The problem at this site is to cover a partly greasy surface, formed by helices lying beside a β-strand, while accommodating the exposed backbone and charged side chains around it. The target is an antibiotic biosynthesis monooxygenase from Pseudomonas, possibly a single domain of it, and the binder is a nanobody of 114 residues.

Target sequence: MTTHHLAYVRACRGRSTQLGAYLRDLQEPVARLPGCLAFNVEPLPGGVWRLQGSWESLAARQRFFTAPLLQEMFSGLLRDGLLGSLECQSDEHG

Starting nanobody: QVQLVETGGGLVQPGGSLRLSCTASGFTSDIILATWYRQAPGKQRELVAVIIGDGGNTNYTDSVRGRFTISRDNTKNMVYLQMNSLKPEDTAVYYCNVHGSGSWGQGTQVTVSS

Backbone model:
């Protein structure tokens, strides 16, 4: 069953361009993960970036959330002072 | 509908420790992504820790790295923040947020004062 997630990632002040570079570098590696149907990174106003993932199954989405590439990305974001906030949402919010 | 309740805050001396808990209800049993934030008086809410996946993917801001530990108990839908070596600048209301949540709890006050 197809599943989706949204994440909103806000940059620290003045760091949106650097944050965006990290996030856009995820697109190709994530797209190659088994079960990834789509993975999009979109800038929004106010230093916010929207990440949108579509997966063939819950298992495929869970593999993404445990993938080393994601941990390495977050480690870099926090080390370099880029990540101001992180929120996740699903399309199933009632 | 996810509901979040933060507990475990209190008044503590510099150098002391506290353990915060976050209870998520109305949620599926798998918490995949959880974060702790804090908000000091007159400041914006700032991220302090993140945990991703079933356990091993944790990351922290430099201001708390080595002093704070985020963890979770998947069997209880609980997220924790162990805070050691507390400093006056850690004084804030602490909030958790979990995967799929679009809302915030009321937070828990941590006050570090001599």
């Amino acid at each position: 069953m197809t599943t989706h997630h949204l994440a909103y990632v806000r940059a620290c002040r003045g760091r949106s361009t650097q944050l965006g570079a990290y996030l856009r570098d995820l697109q190709e590696p994530v797209a190659r993960l088994p079960g990834c149907l789509a993975f999009n990174v979109e800038p929004l106003p106010g230093g916010v970036w929207r990440l949108q993932g579509s997966w063939e199954s819950l298992a495929a989405r869970q593999r993404f959330f445990t993938a080393p590439l994601l941990q390495e990305m977050f480690s870099g974001l926090l080390r370099d002072g880029l990540l101001g906030s992180l929120e996740c949402q699903s399309d199933e919010h009632g | 509908q996810v509901q979040l309740v933060e507990t475990g805050g209190g008044l503590v001396q510099p150098g002391g420790s506290l353990r915060l808990s976050c209870t998520a209800s109305g949620f599926t049993s798998d918490i995949i992504l959880a974060t702790w934030y804090r908000q000091a008086p007159g400041k914006q809410r700032e991220l302090v820790a993140v945990i991703i996946g079933d356990g091993g993917n944790t990351n922290y801001t430099d201001s708390v790295r080595g002093r704070f530990t985020i963890s979770r108990d998947n069997t209880k839908n609980m997220v924790y923040l162990q805070m050691n070596s507390l400093k006056p600048e850690d004084t804030a209301v602490y909030y958790c947020n979990v995967h799929g949540s679009g809302s915030w709890g009321q937070g828990t006050q941590v006050t570090v004062s001599s």

All structures and outcomes here, whether gains, losses or no change, are computational predictions rather than measurements. Residues are numbered sequentially along each chain, not by an antibody scheme. Each variant is made from, and compared with, the baseline: the best design up to that point.

The first variant, N59H, alters a CDR2 asparagine that rests against target F74, S75 and L78. The modelled interface deteriorates sharply. No reliable pose emerges, so the cause is uncertain, but an imidazole ring may be too bulky for this spot on the helix.

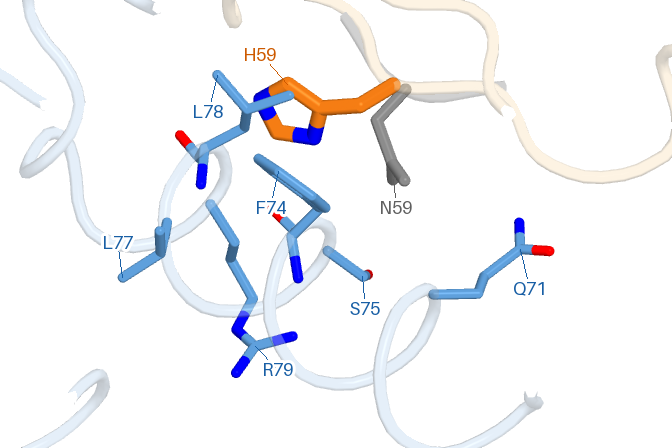
N59H beside target F74, S75 and L78, with the old side chain gray, the new one orange and target residues blue, as in all close-ups. These views use one predicted model apiece and draw its polar contacts as dashes; the discussion ignores those that don't recur across predictions.

N59Y offers the same three target residues a tyrosine in place of the asparagine. It is predicted to impair binding and also lacks a dependable pose. Both rings do worse than the small amide, which suggests limited room, although the larger ring does less harm. N59 stays.

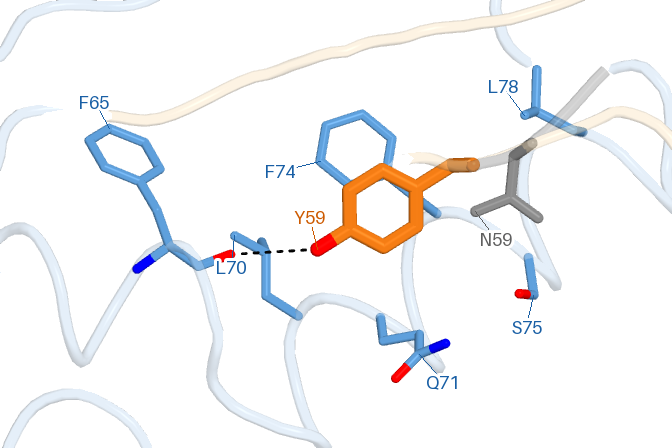
N59Y near target F74, S75 and L78.

In CDR3, G100D replaces a glycine that only brushes target C88, Q89, S90 and H93. The modelled interface deteriorates, and the binder cannot be placed with confidence. A carboxylate may crowd the strand, or the loop may need the flexibility of glycine.

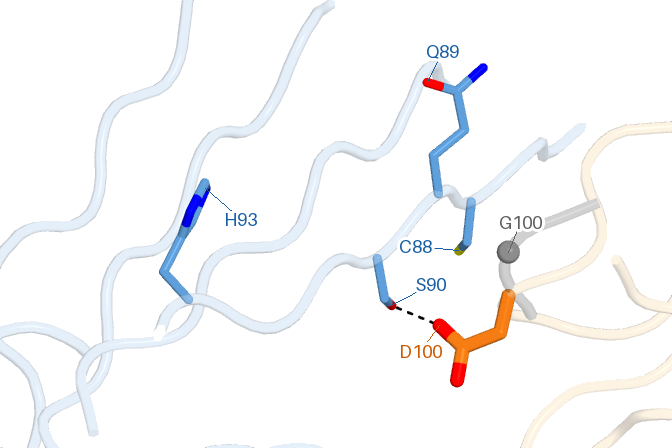
G100D near target C88, Q89, S90 and H93.

L33N/G102R changes a CDR1 leucine lying on target L86 and C88, together with a CDR3 glycine that has no lasting contact. Predicted binding is greatly impaired, and no trustworthy pose remains. An amide on a hydrophobic patch is a plausible cause, but the arginine could also contribute.

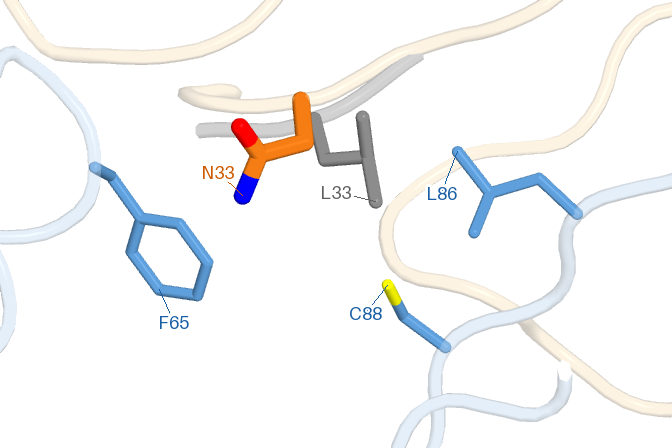
L33N with target F65, L86 and C88.

I52L exchanges isomers at a CDR2 position nestled against target F65, L70 and F74. The modelled interface is essentially unchanged. Leucine reaches the same three residues, so this hydrophobic cluster seems to accept either shape. The baseline keeps I52.

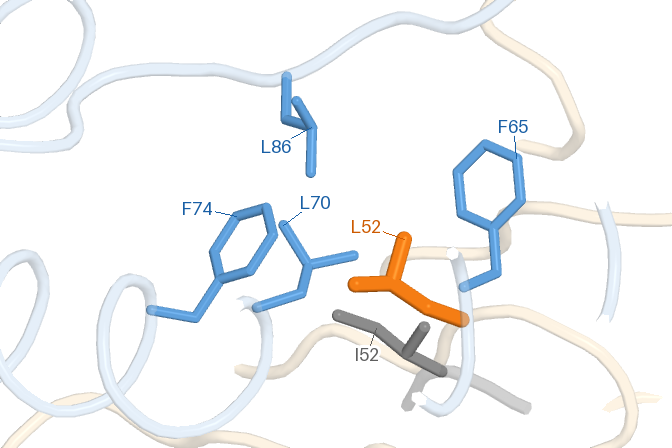
I52L among target F65, L70 and F74.

D54L removes a CDR2 aspartate that grazes target T66. This replacement is predicted to impair binding severely, leaving no convincing pose. So light a contact does not explain the loss; the aspartate may instead support the turn between its neighbouring glycines.

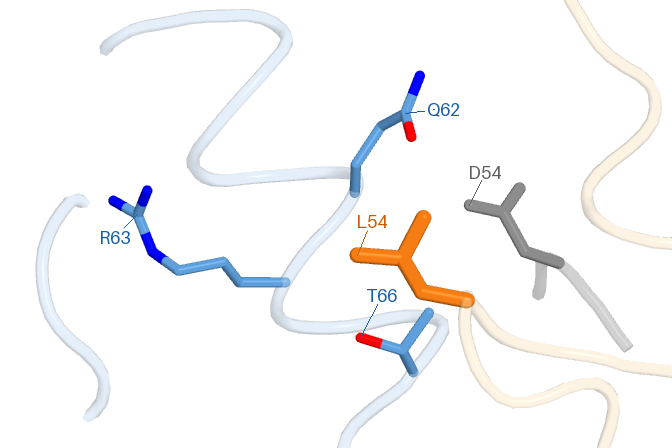
D54L near target Q62, R63 and T66.

D30E/L33V lengthens an acidic CDR1 side chain that just reaches target Q62 and shortens the leucine on target L86 and C88. The modelled interface improves, and the pair enters the baseline. E30 forms a salt bridge with target R61 and a hydrogen bond to Q62. V33 keeps the leucine's partners, while binder I32 gains packing on target C88 and S90. Longer reach at one position and less bulk at the other may seat the loop better, though their shares cannot be separated.

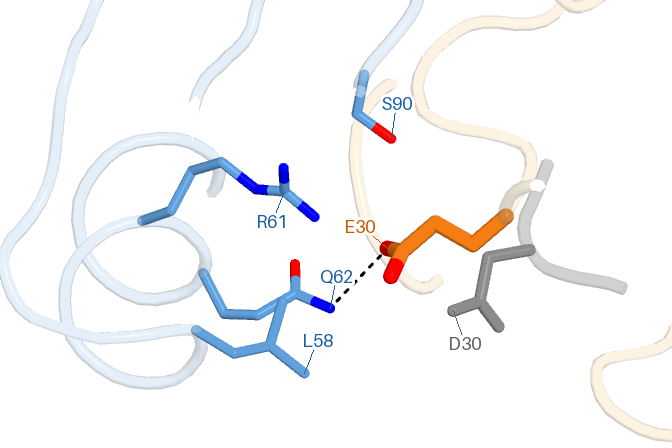
D30E with target L58, R61, Q62 and S90.

H99N acts on a CDR3 histidine that, in this baseline, makes only glancing contact with target C88 and Q89. It is predicted to improve binding and is carried forward. The backbone of N99 now hydrogen-bonds to the backbone of target C88, probably because the smaller side chain lets the chains approach. The gain comes despite binder Y37 losing its hydrogen bond to the target L86 backbone, and binder N59 its packing on target L78.

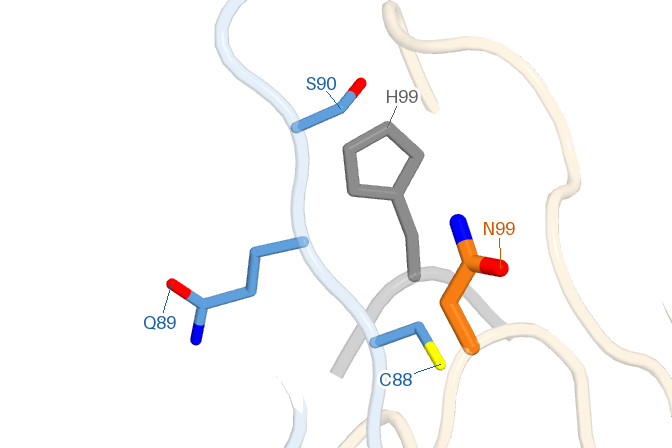
H99N beside target C88, Q89 and S90.

I32L moves the branch point of a CDR1 side chain that now spans target F65, C88, Q89 and S90. Here the modelled interface improves, and L32 joins the baseline. Its partners are the same, so the contacts do not explain the gain. Leucine may simply fit better between helix and strand.

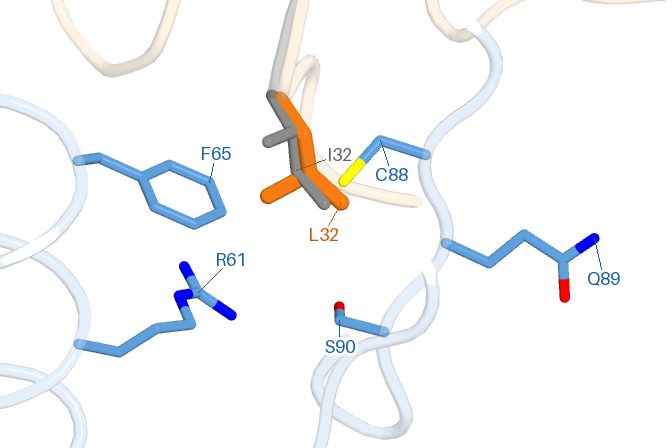
I32L with target F65, C88, Q89 and S90.

T58G removes the side chain of a CDR2 threonine engaged in a backbone hydrogen bond with target Q71. The replacement is predicted to improve binding and is retained. G58 has no persistent contact, but binder I52 and N57 gain backbone hydrogen bonds to target Q71. Meanwhile N57 loses its packing on Q71 and its bond to the target F65 backbone, and binder N59 loses its bond to the Q71 backbone. Glycine may free the loop to settle into a more favorable arrangement.

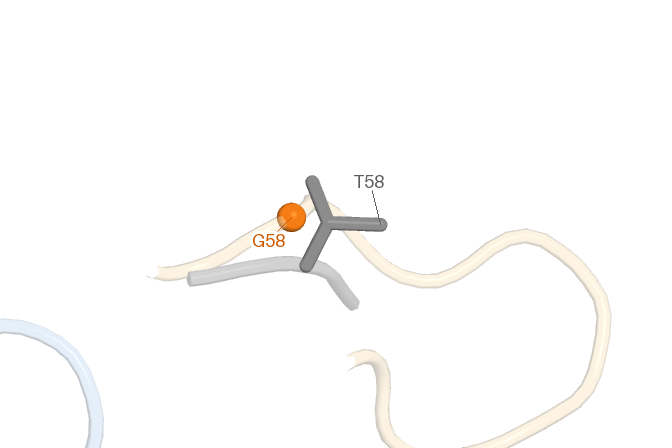
T58G, with no target residue close enough to be drawn.

E30G/L32I alters both the glutamate paired with target R61 and the leucine on target F65, C88, Q89 and S90. The modelled interface deteriorates. The salt bridge disappears, G30 merely skims target G94, and I32 holds only F65 and C88. Binder V33 loses target C88, while binder I52 trades target F65 for L86. Both replacements probably cost something, given the lost charge pair and the earlier preference for L32, and neither is kept.

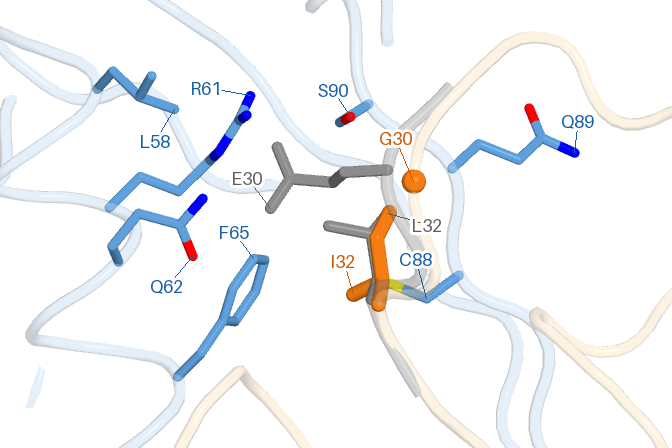
E30G/L32I near target R61, F65, C88, Q89 and S90.

V50T introduces a hydroxyl into a CDR2 valine that leans on target L78. Predicted binding stays about level. Threonine has a similar shape and keeps the contact, suggesting that some polarity is tolerated here. V50 remains.

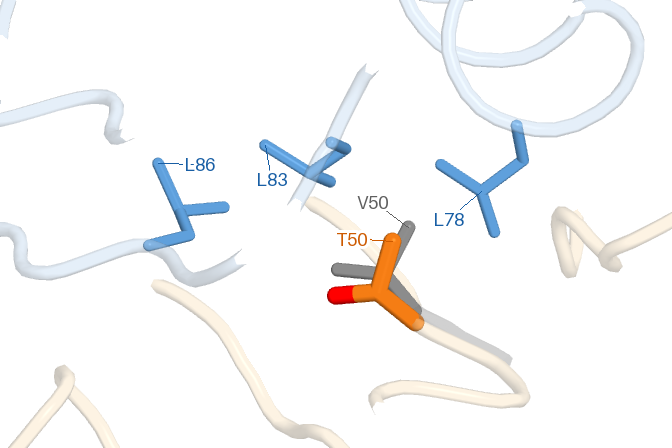
V50T near target L78, L83 and L86.

E30D/V33L restores the starting residues at the salt bridge to target R61 and at the contact with target L86 and C88. The reversal is predicted to impair binding and is dropped. D30 still pairs with R61 but lies close to the like charge of target E92. L33 keeps both partners, yet binder L32 loses target S90 and binder I52 loses target F65. Repulsion, extra bulk or both could be responsible; a salt bridge alone evidently does not preserve the advantage.

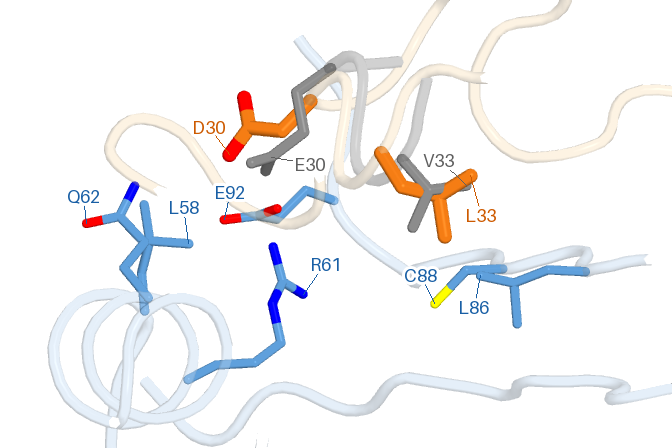
E30D/V33L with target R61, L86, C88 and E92.

S29N enlarges a CDR1 serine in marginal contact with target E92. The modelled interface shows no appreciable change. N29 forms a hydrogen bond with target H93, but such a bond near the chain end may be little better than one to water. The baseline keeps S29.

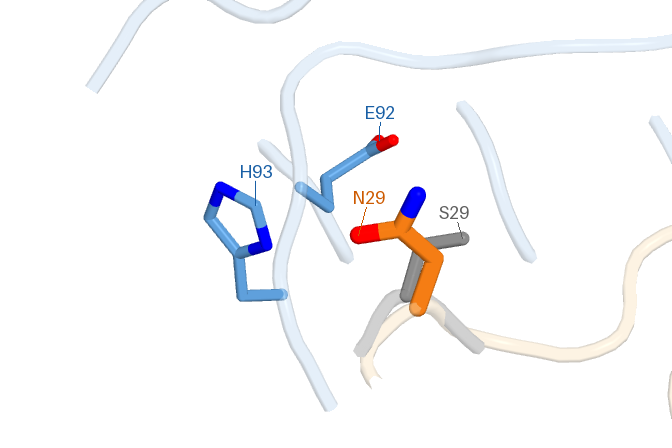
S29N beside target E92 and H93.

E30T changes only the glutamate that pairs with target R61. With this replacement the modelled interface deteriorates. Threonine hydrogen-bonds to target E92 instead, which apparently does not make up for the lost salt bridge. This isolates a contribution from E30, which stays.

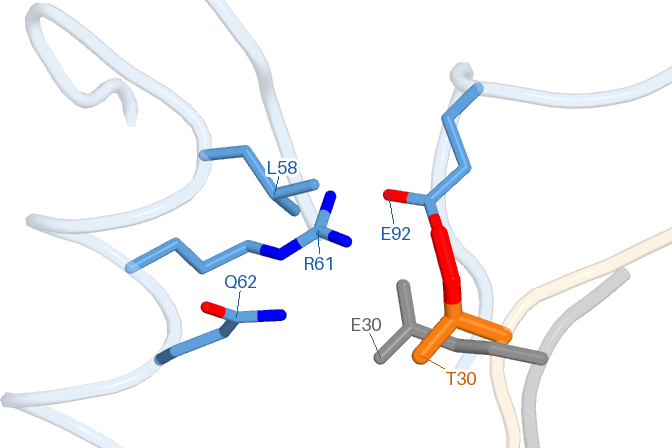
E30T with target R61, Q62 and E92.

G53F places an aromatic ring at a CDR2 glycine that lightly touches target F65. It is predicted to impair binding, so G53 is kept. F53 packs against target Q62, F65 and T66, and binder I52 gains target L70 but loses its backbone hydrogen bond to target Q71. The added packing may come at the price of displacing the loop.

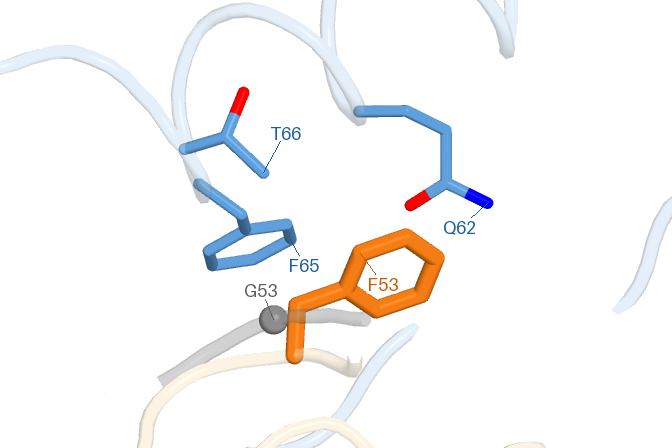
G53F against target Q62, F65 and T66.

V50L extends the valine resting on target L78. The effect on the modelled interface is neutral. L50 reaches target F74 and L86 as well as L78, and binder I52 also picks up L86. These extra contacts bring no clear benefit, so, as with threonine, the position appears permissive, and valine is retained.

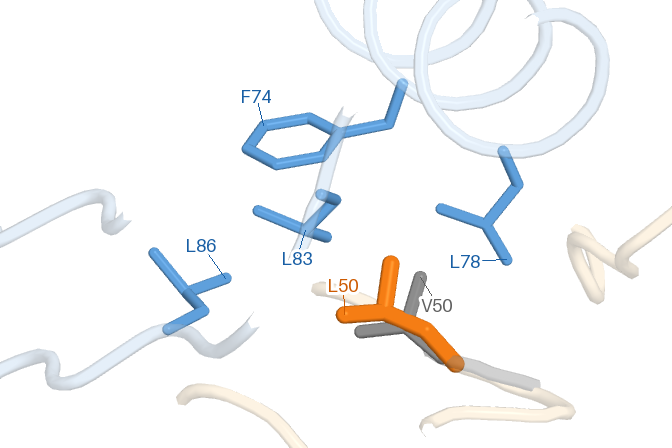
V50L among target F74, L78, L83 and L86.

N57S shortens a CDR2 asparagine that has a backbone hydrogen bond with target Q71. Predicted binding is much the same. Serine preserves the bond, as expected if it depends little on the side chain. The baseline keeps N57.

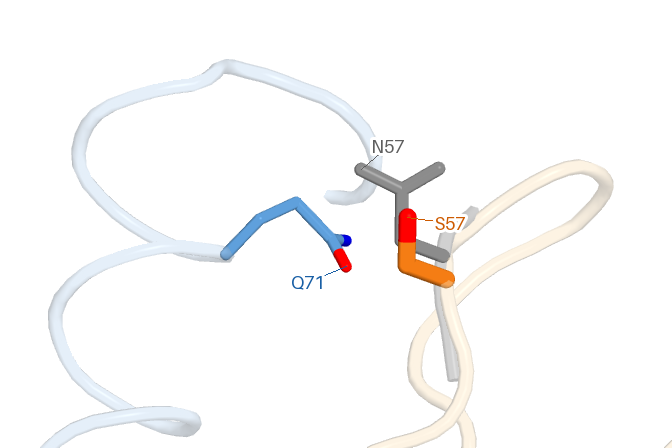
N57S beside target Q71.

L32A trims the leucine spanning target F65, C88, Q89 and S90 to a methyl group. The modelled interface deteriorates steeply, and the variant is set aside. A32 still touches F65 and C88 but no longer Q89 or S90, and it probably leaves the space between helix and strand underfilled.

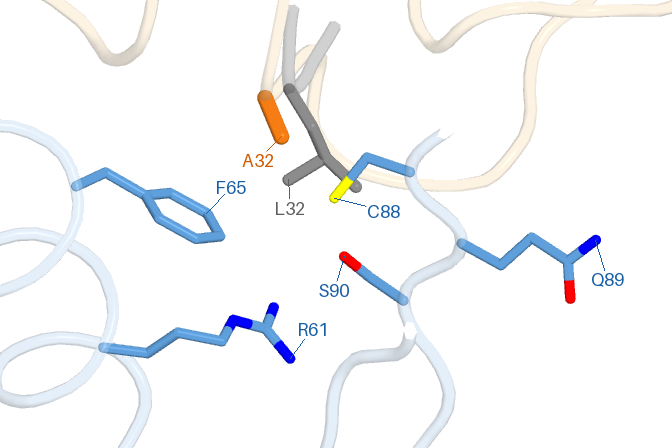
L32A with target F65, C88, Q89 and S90.

The best design overall is therefore the baseline carrying D30E/I32L/L33V/T58G/H99N. It has a confidently modelled interface and is predicted to bind far better than the starting nanobody.

Final nanobody: QVQLVETGGGLVQPGGSLRLSCTASGFTSEILVATWYRQAPGKQRELVAVIIGDGGNGNYTDSVRGRFTISRDNTKNMVYLQMNSLKPEDTAVYYCNVNGSGSWGQGTQVTVSS

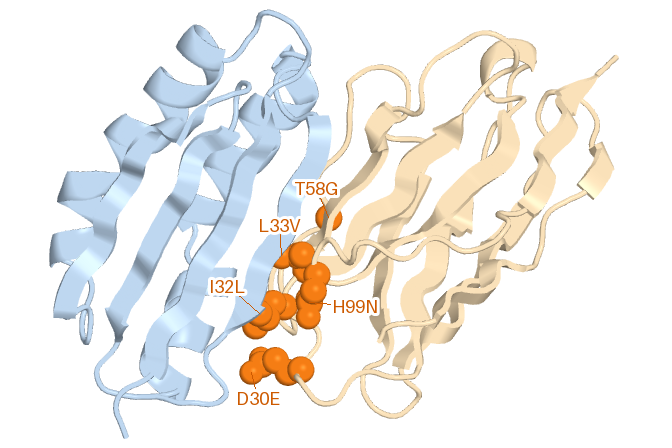
The whole final complex, with the target pale blue, the binder pale orange and side chains that differ from the start as orange spheres.

For this target, the predictions favor a binder whose CDR1 bridges helix and strand. Position 32 does best with leucine against target F65 and C88 to S90; isoleucine is poorer and alanine much poorer. Position 30 favors glutamate facing target R61, accompanied by valine at 33 on target L86 and C88, although valine's contribution is never isolated. In CDR3, asparagine at 99 suits a backbone hydrogen bond with target C88.

Along the helices, the models favor isoleucine or leucine at binder position 52 against target F65 and F74, glycine at 58 with nearby backbone bonds to target Q71, and the compact N59 on target F74, S75 and L78. Framework contacts complete the surface, with binder L47 on target L78 and L83, and binder D62 and R65 on target R79, but these are untested. Binder positions 29, 50 and 57 tolerate the replacements tried.

The predictions argue against rings at binder positions 53 and 59, leucine in place of D54, aspartate in place of G100, an uncharged residue at 30, and the L33N/G102R combination. Additional contacts alone are not enough: the modelled gains appear to come from well-fitted side chains and loops that can reach their hydrogen-bond partners.